The target is a crAss001_48 related protein from Limosilactobacillus, and the sequence shown may be just one domain of it.

Target sequence: MSNKELLDKIMVEKADLDSKLGRLEKFIRSSKFYDLLLQHRHVLLEQYKAMGSYSVALLERIILVRQEMGVFGNEDNRPSEYVSNTEEK

The binder is a 91-residue minibinder.

Starting design: QRLLSAKSPEELRRRFRRLIRDYRAGGGDLDEETVIVLRELRRLVYRKEMSPRDARELARLARELLEVSDNPSMARVWGPRIAAAEAEAEQ

Computed backbone of the complex, before any changes:
């Protein structure tokens, strides 16, 4: 799997996770959350924390893959200065 | 996007202060740069390229950055890492 393919996969995974995190956060902030028994509320908050930590880890992986691409260059891309400096846009 | 490593504690201080300012101004899409500079703080400390005094000051700025970012997950993950880096620098 190329670095470009890996980066795209991780970015999609993070976007999907963040969408689920947002829906969970909305539920936790709602009055319906407090209709749950205490132990259910506790575990769901732990789930939210775990998902958040996962999102941070995915961000770190994105950073690492981009750094590897910057060090080795993307084989099919223009020189990175032109890519980063362009109104291309 | 700037993916380059911070070269000195002074450069890192400037980047922390700019990010804090940008978050306070309501700027978005700053979490990636934030993690990059937090990782650079750890790198300099663990490579013994930072004095204890600089590490204490930068750890203080890093904690302020986490606070203004208003991202509980990032603060929970990175808060302990910043504290550990500060402690490491004291050795």
């Amino acid at each position: 799997m190329s670095n470009k393919e890996l980066l795209d996969k991780i970015m999609v995974e993070k976007a999907d996770l963040d969408s689920k995190l947002g829906r969970l956060e909305k539920f936790i902030r709602s009055s319906k959350f407090y209709d749950l028994l205490l132990q259910h509320r506790h575990v769901l908050l732990e789930q939210y924390k775990a998902m958040g930590s996962y999102s941070v880890a995915l961000l770190e992986r994105i950073i690492l893959v981009r750094q590897e691409m910057g060090v080795f260059g993307n084989e099919d891309n223009r020189p990175s200065e032109y890519v980063s400096n362009t109104e291309e846009k | 996007q700037r993916l380059l490593s911070a070269k000195s504690p002074e450069e890192l201080r400037r980047r922390f202060r700019r990010l804090i300012r940008d978050y306070r101004a309501g700027g978005g899409d700053l979490d990636e740069e934030t993690v990059i500079v937090l990782r650079e703080l750890r790198r300099l400390v663990y490579r013994k390229e930072m004095s204890p005094r600089d590490a204490r000051e930068l750890a203080r700025l890093a904690r302020e950055l986490l606070e203004v970012s208003d991202n509980p997950s990032m603060a929970r993950v990175w808060g302990p890492r910043i504290a550990a880096a500060e402690a490491e620098a004291e050795q």

The site is a helical stretch of the target from Tyr48 to Gln67, which the binder meets mainly with its second and fourth helices. All structures and binding effects described here are computed predictions, not measurements. Each mutant is made from, and compared with, the best design so far, called the reference. Substitutions are always in the binder.

## Mutant 1: position 73

Ser73, in helix 4, rests against the target's Gly52. What happens when Ser73Gly removes its side chain?

Result: The mutant scores below the reference. Gly73 only grazes the target's Lys49, Gly52, Ser53 and Val56. The binder moves, and its Arg39 loses a salt bridge to the target's Glu60. Two facing glycines probably leave a gap, and glycine also tends to loosen a helix.

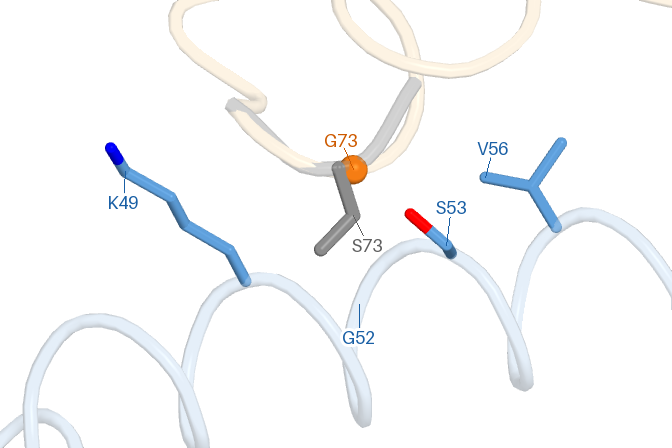
Ser73Gly near the target's Lys49, Gly52, Ser53 and Val56, with the old side chain gray, the new one orange and target residues blue. Only one of the repeated predictions is pictured each time, with dashes for its possible hydrogen bonds; some don't hold up in repeat predictions, and the text doesn't count them.

## Mutant 2: helices 2 and 4

Asp31 brushes the target's Leu59, Ile36 lies against Ile63, Arg76 contacts Lys49 and hydrogen-bonds to its backbone, and Val77 covers Ser53 and Val56. How do Asp31Glu, Ile36Tyr, Arg76Phe and Val77His fare together?

Result: The set is expected to hurt binding. Tyr36 gains a hydrogen bond to the target's Gln67, and His77 bonds to Ser53 and Glu60, but Phe76 gives up the backbone bond. The binder also repositions, and its Trp78 and Arg81 lose their hydrogen bond and salt bridge to Glu60. The new bonds may not repay those losses, though no single substitution can be blamed.

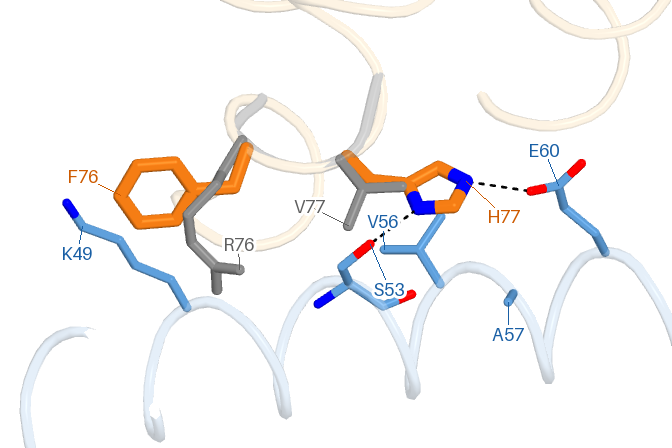
Val77His and Arg76Phe with the target's Lys49, Ser53, Val56, Ala57 and Glu60.

## Mutant 3: position 3

Leu3, in the binder's opening loop, has no lasting contact with the target. What does the larger ring of Leu3Phe do?

Result: The mutant scores about level with the reference, which stays. Phe3 reaches the target's Gln67 as the binder shifts, but leaning on a polar residue at the site's edge seems to be worth little.

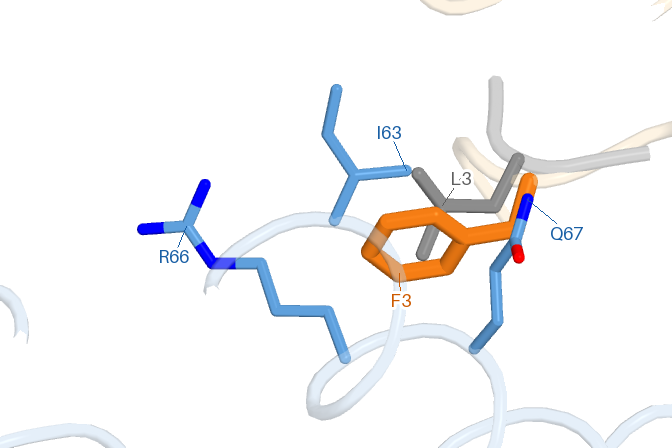
Leu3Phe beside the target's Ile63, Arg66 and Gln67.

## Mutant 4: position 25

Ala25, in helix 1, lies away from the target. Does the negative charge of Ala25Glu matter?

Result: Predicted binding is essentially unchanged, and the substitution is not kept. The binder's placement changes, but Glu25 also stays clear of the target, so its charge presumably has no partner there.

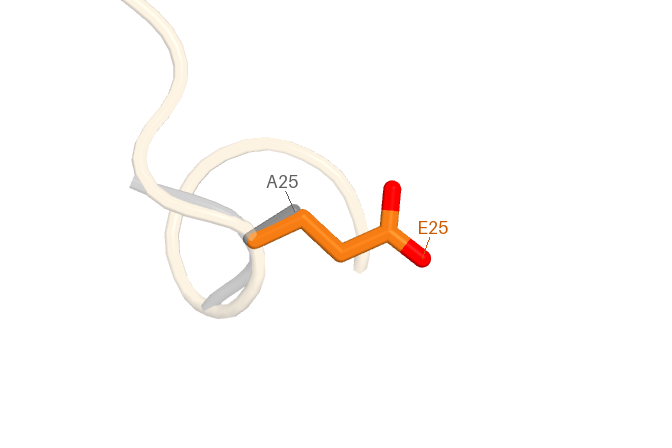
Ala25Glu, with no target residue close enough to show.

## Mutant 5: position 39

Arg39, in helix 2, forms a salt bridge with the target's Glu60. How does Arg39Lys, with the same charge on a shorter side chain, compare?

Result: The two score about the same, so arginine stays. In a shifted arrangement, Lys39 loses the bridge and just skims the target's Ile63, Leu64 and Gln67. This particular bridge therefore looks dispensable, perhaps because the binder's Trp78 and Arg81 also hold Glu60.

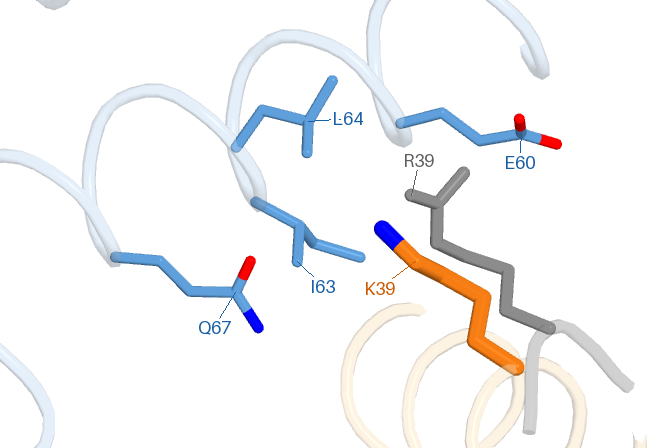
Arg39Lys among the target's Glu60, Ile63, Leu64 and Gln67.

## Mutant 6: position 32

Glu32, in helix 2, lies across the target's Leu59 and Ile63 and forms a salt bridge with Arg66. What follows when Glu32Asp shortens it by one carbon?

Result: The mutant scores far below the reference, and the complex can no longer be modelled reliably. Glutamate's length probably lets it cover the hydrophobic pair while carrying its charge out to Arg66. Aspartate would bring that charge nearer the nonpolar surface, and it is also less suited to a helix.

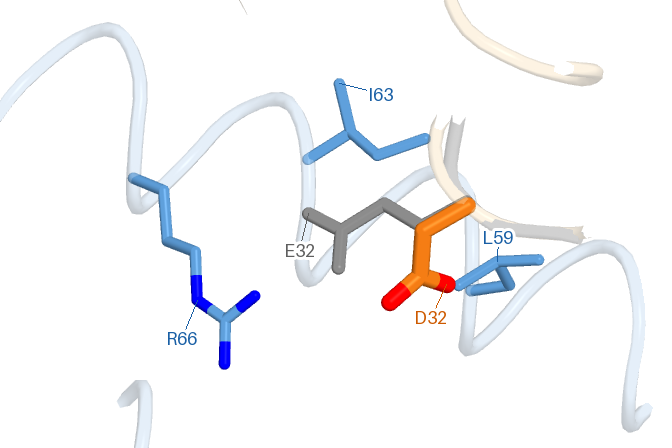
Glu32Asp with the target's Leu59, Ile63 and Arg66.

## Mutant 7: position 74

Met74, in helix 4, makes glancing contact with the target's Val56. What is the effect of Met74Ile?

Result: This mutant scores above the reference and takes its place. Ile74 touches Val56 just as lightly, so the contacts do not explain the gain. A stiffer hydrophobic side chain may steady this part of the binder.

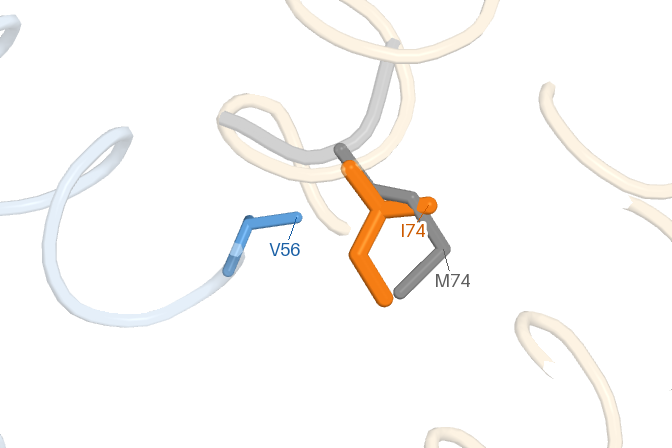
Met74Ile next to the target's Val56.

## Mutant 8: helices 2, 3 and 4

Ile36 sits on the target's Ile63, Pro52 is outside the interface, Ile74 brushes Val56, and Arg76 bonds to the backbone of Lys49. What comes of combining Ile36Leu, Pro52Ala, Ile74Phe and Arg76Ala?

Result: The combination is expected to hurt binding severely, and it yields no trustworthy docked structure. Alanine cannot make arginine's side-chain hydrogen bond, and phenylalanine may crowd position 74, but these effects cannot be separated.

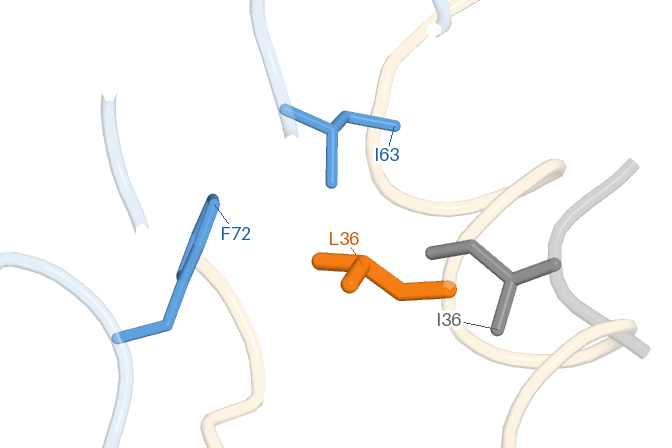
Ile36Leu near the target's Ile63 and Phe72.

## Mutant 9: positions 39, 40, 73 and 81

Arg39 and Arg81 both pair with the target's Glu60, and Arg39 now also leans on Leu64. Ser73 meets Gly52, while Glu40 has no regular partner on the target. How does the binder respond to Arg39Asp, Glu40Pro, Ser73Thr and Arg81Met?

Result: It falls far below the reference, with its position on the target left uncertain. Both positive partners of Glu60 are gone, a negative charge replaces one, and a proline interrupts helix 2. Any of these could contribute.

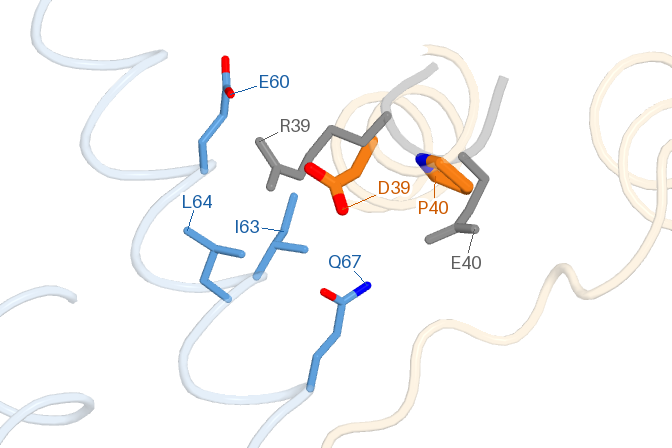
Arg39Asp and Glu40Pro with the target's Glu60, Ile63, Leu64 and Gln67.

## Mutant 10: position 46

Tyr46, in helix 2, does not engage the target. What does Tyr46Arg change?

Result: It is expected neither to help nor to hurt, and the reference stands. Arg46 also remains off the interface, which likely explains the tolerance.

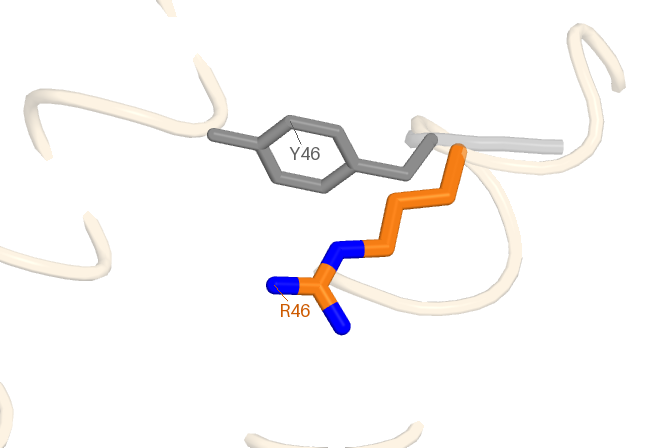
Tyr46Arg, with no target residue within drawing range.

## Mutant 11: position 73

Ser73 still rests against the target's Gly52. What happens when Ser73Ala removes only the hydroxyl?

Result: The mutant scores on a par with the reference, and serine is retained. Ala73 keeps the contact with Gly52. Taken with the glycine mutant, this suggests that a small side chain matters here and the hydroxyl does not.

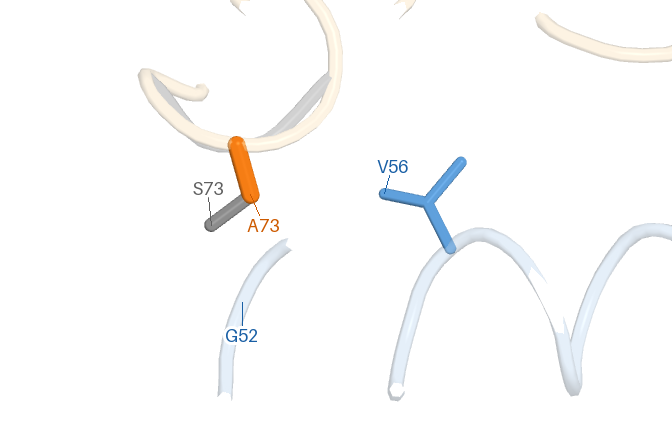
Ser73Ala facing the target's Gly52 and Val56.

## Mutant 12: positions 4, 5, 19 and 46

Ser5, in the opening loop, grazes the target's Gln67, while Leu4, Leu19 and Tyr46 make no persistent contact. How do Leu4Ala, Ser5Pro, Leu19Ile and Tyr46Arg do as a group?

Result: The group is expected to help, and this mutant becomes the reference. The binder settles differently, yet none of the new residues holds the target, so their contacts offer no explanation. Tyr46Arg made no difference alone. The gain may come from a reshaped loop or altered packing within the binder.

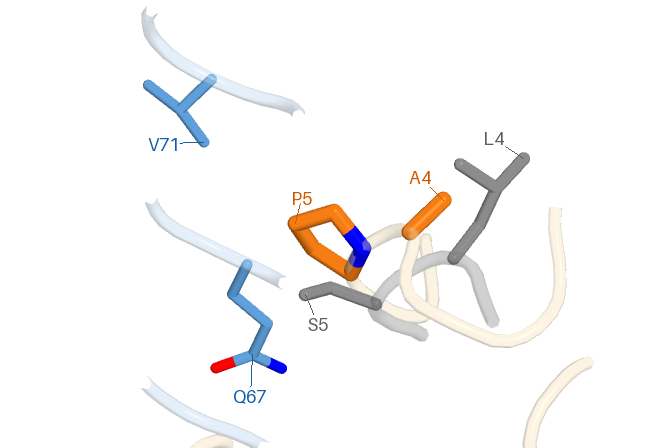
Ser5Pro and Leu4Ala near the target's Gln67 and Val71.

## Mutant 13: position 74

Ile74 lightly touches the target's Val56. What does Ile74Asn, polar but similar in size, do there?

Result: The mutant scores far below the reference. Asn74 still grazes Val56, but the binder moves, and the target's Glu60 loses both its contact with Val35 and its hydrogen bond from Trp78. Since methionine and isoleucine both do better, a hydrophobic residue here probably supports the neighbours that grip the target.

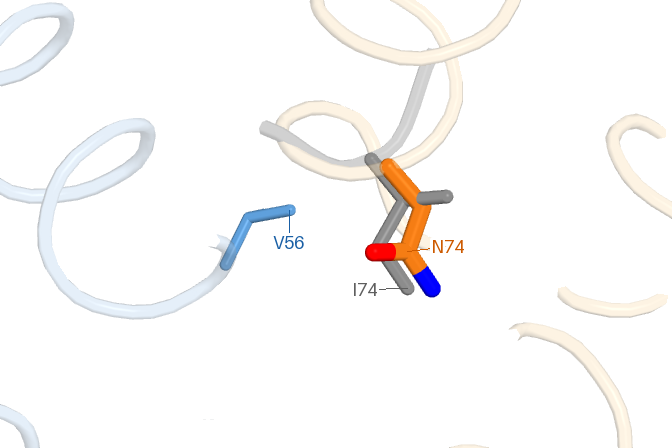
Ile74Asn beside the target's Val56.

## Mutant 14: the opening loop and helix 4

Arg2 lies near the target's like-charged Arg66. Ser73 meets Gly52, Val77 covers Ser53 and Val56, and Arg81 pairs with Glu60. What is the joint effect of Arg2Lys, Ser73Met, Val77Glu and Arg81His?

Result: A large loss of binding is predicted, and no dependable arrangement emerges. Methionine may be too bulky opposite Gly52, glutamate puts a charge by Val56, and mostly neutral histidine is a poor salt-bridge partner. Their separate contributions are unknown.

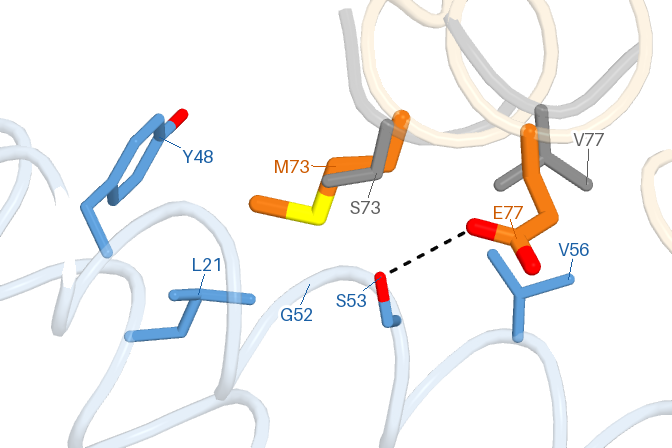
Ser73Met and Val77Glu with the target's Tyr48, Gly52, Ser53 and Val56.

## Mutant 15: positions 19, 27, 29 and 88

Ile19 in helix 1, Gly27 and Asp29 in the following loop, and Glu88 in helix 4 all lie off the interface. What do Ile19Leu, Gly27Ala, Asp29Asn and Glu88Leu bring?

Result: Together they score below the reference. The new residues stay off the target too, so the cause may lie in the binder's own fold. Ile19Leu reverses an earlier substitution, but with three others present it cannot be singled out.

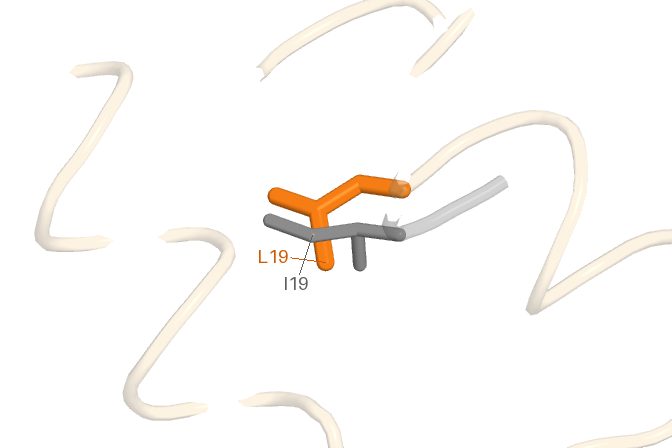
Ile19Leu, with no target residue near enough to appear.

## Mutant 16: the opening loop and helix 2

Leu3 now leans on the target's Arg66. Val35 contacts Leu59, Glu60 and Ile63, and Ile36 sits on Ile63. Arg39 bridges to Glu60 while lying along Ile63 and Leu64. How do Leu3Val, Val35Leu, Ile36Lys and Arg39Asn perform?

Result: The mutant lands far below the reference. The binder shifts and Val3 loses touch with the target. Leu35 trades Glu60 for Val56, Lys36 sets a charged side chain against Ile63, and Asn39 only skims Glu60. The binder's Trp78 also stops nestling against Glu60. The weaker hold around Glu60 is a plausible cause, although no substitution is isolated.

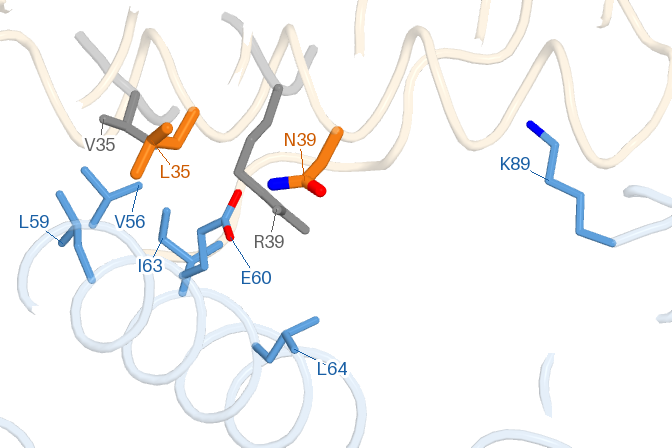
Val35Leu and Arg39Asn with the target's Val56, Leu59, Glu60, Ile63 and Leu64.

## What the predictions favor

The best design overall is mutant 12, carrying Leu4Ala, Ser5Pro, Leu19Ile, Tyr46Arg and Met74Ile. It scores far above the starting design, and its interface is predicted with confidence.

Final design: QRLAPAKSPEELRRRFRRIIRDYRAGGGDLDEETVIVLRELRRLVRRKEMSPRDARELARLARELLEVSDNPSIARVWGPRIAAAEAEAEQ

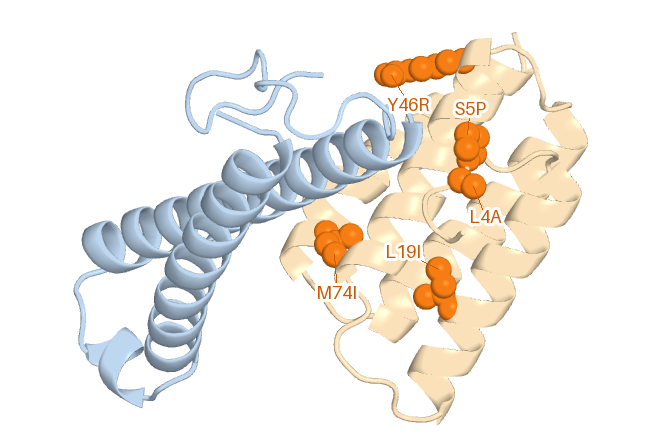
The final complex, with the target pale blue, the binder pale orange and side chains that differ from the start as orange spheres.

On helix 2, the predictions favor a full-length glutamate at 32, spanning the target's Leu59 and Ile63 to reach Arg66. Hydrophobic Val35 and Ile36 cover the same patch. The target's Glu60 is held by the binder's Arg39, Trp78 and Arg81, with lysine tolerated at 39.

On helix 4, they favor serine or alanine at 73 opposite the target's Gly52, and a hydrophobic residue at 74, with isoleucine the best tried. Arg76 bonds to the backbone of the target's Lys49, and Val77 covers Ser53 and Val56. Positions 35, 36, 76, 77 and 81 were changed only in groups and 78 never, so their needs are less certain.

The predictions argue against aspartate at 32, glycine at 73, asparagine at 74, and combinations that strip several contacts from Glu60. Extra contacts are no guarantee of improvement, and both gains come from residues that touch the target lightly or not at all.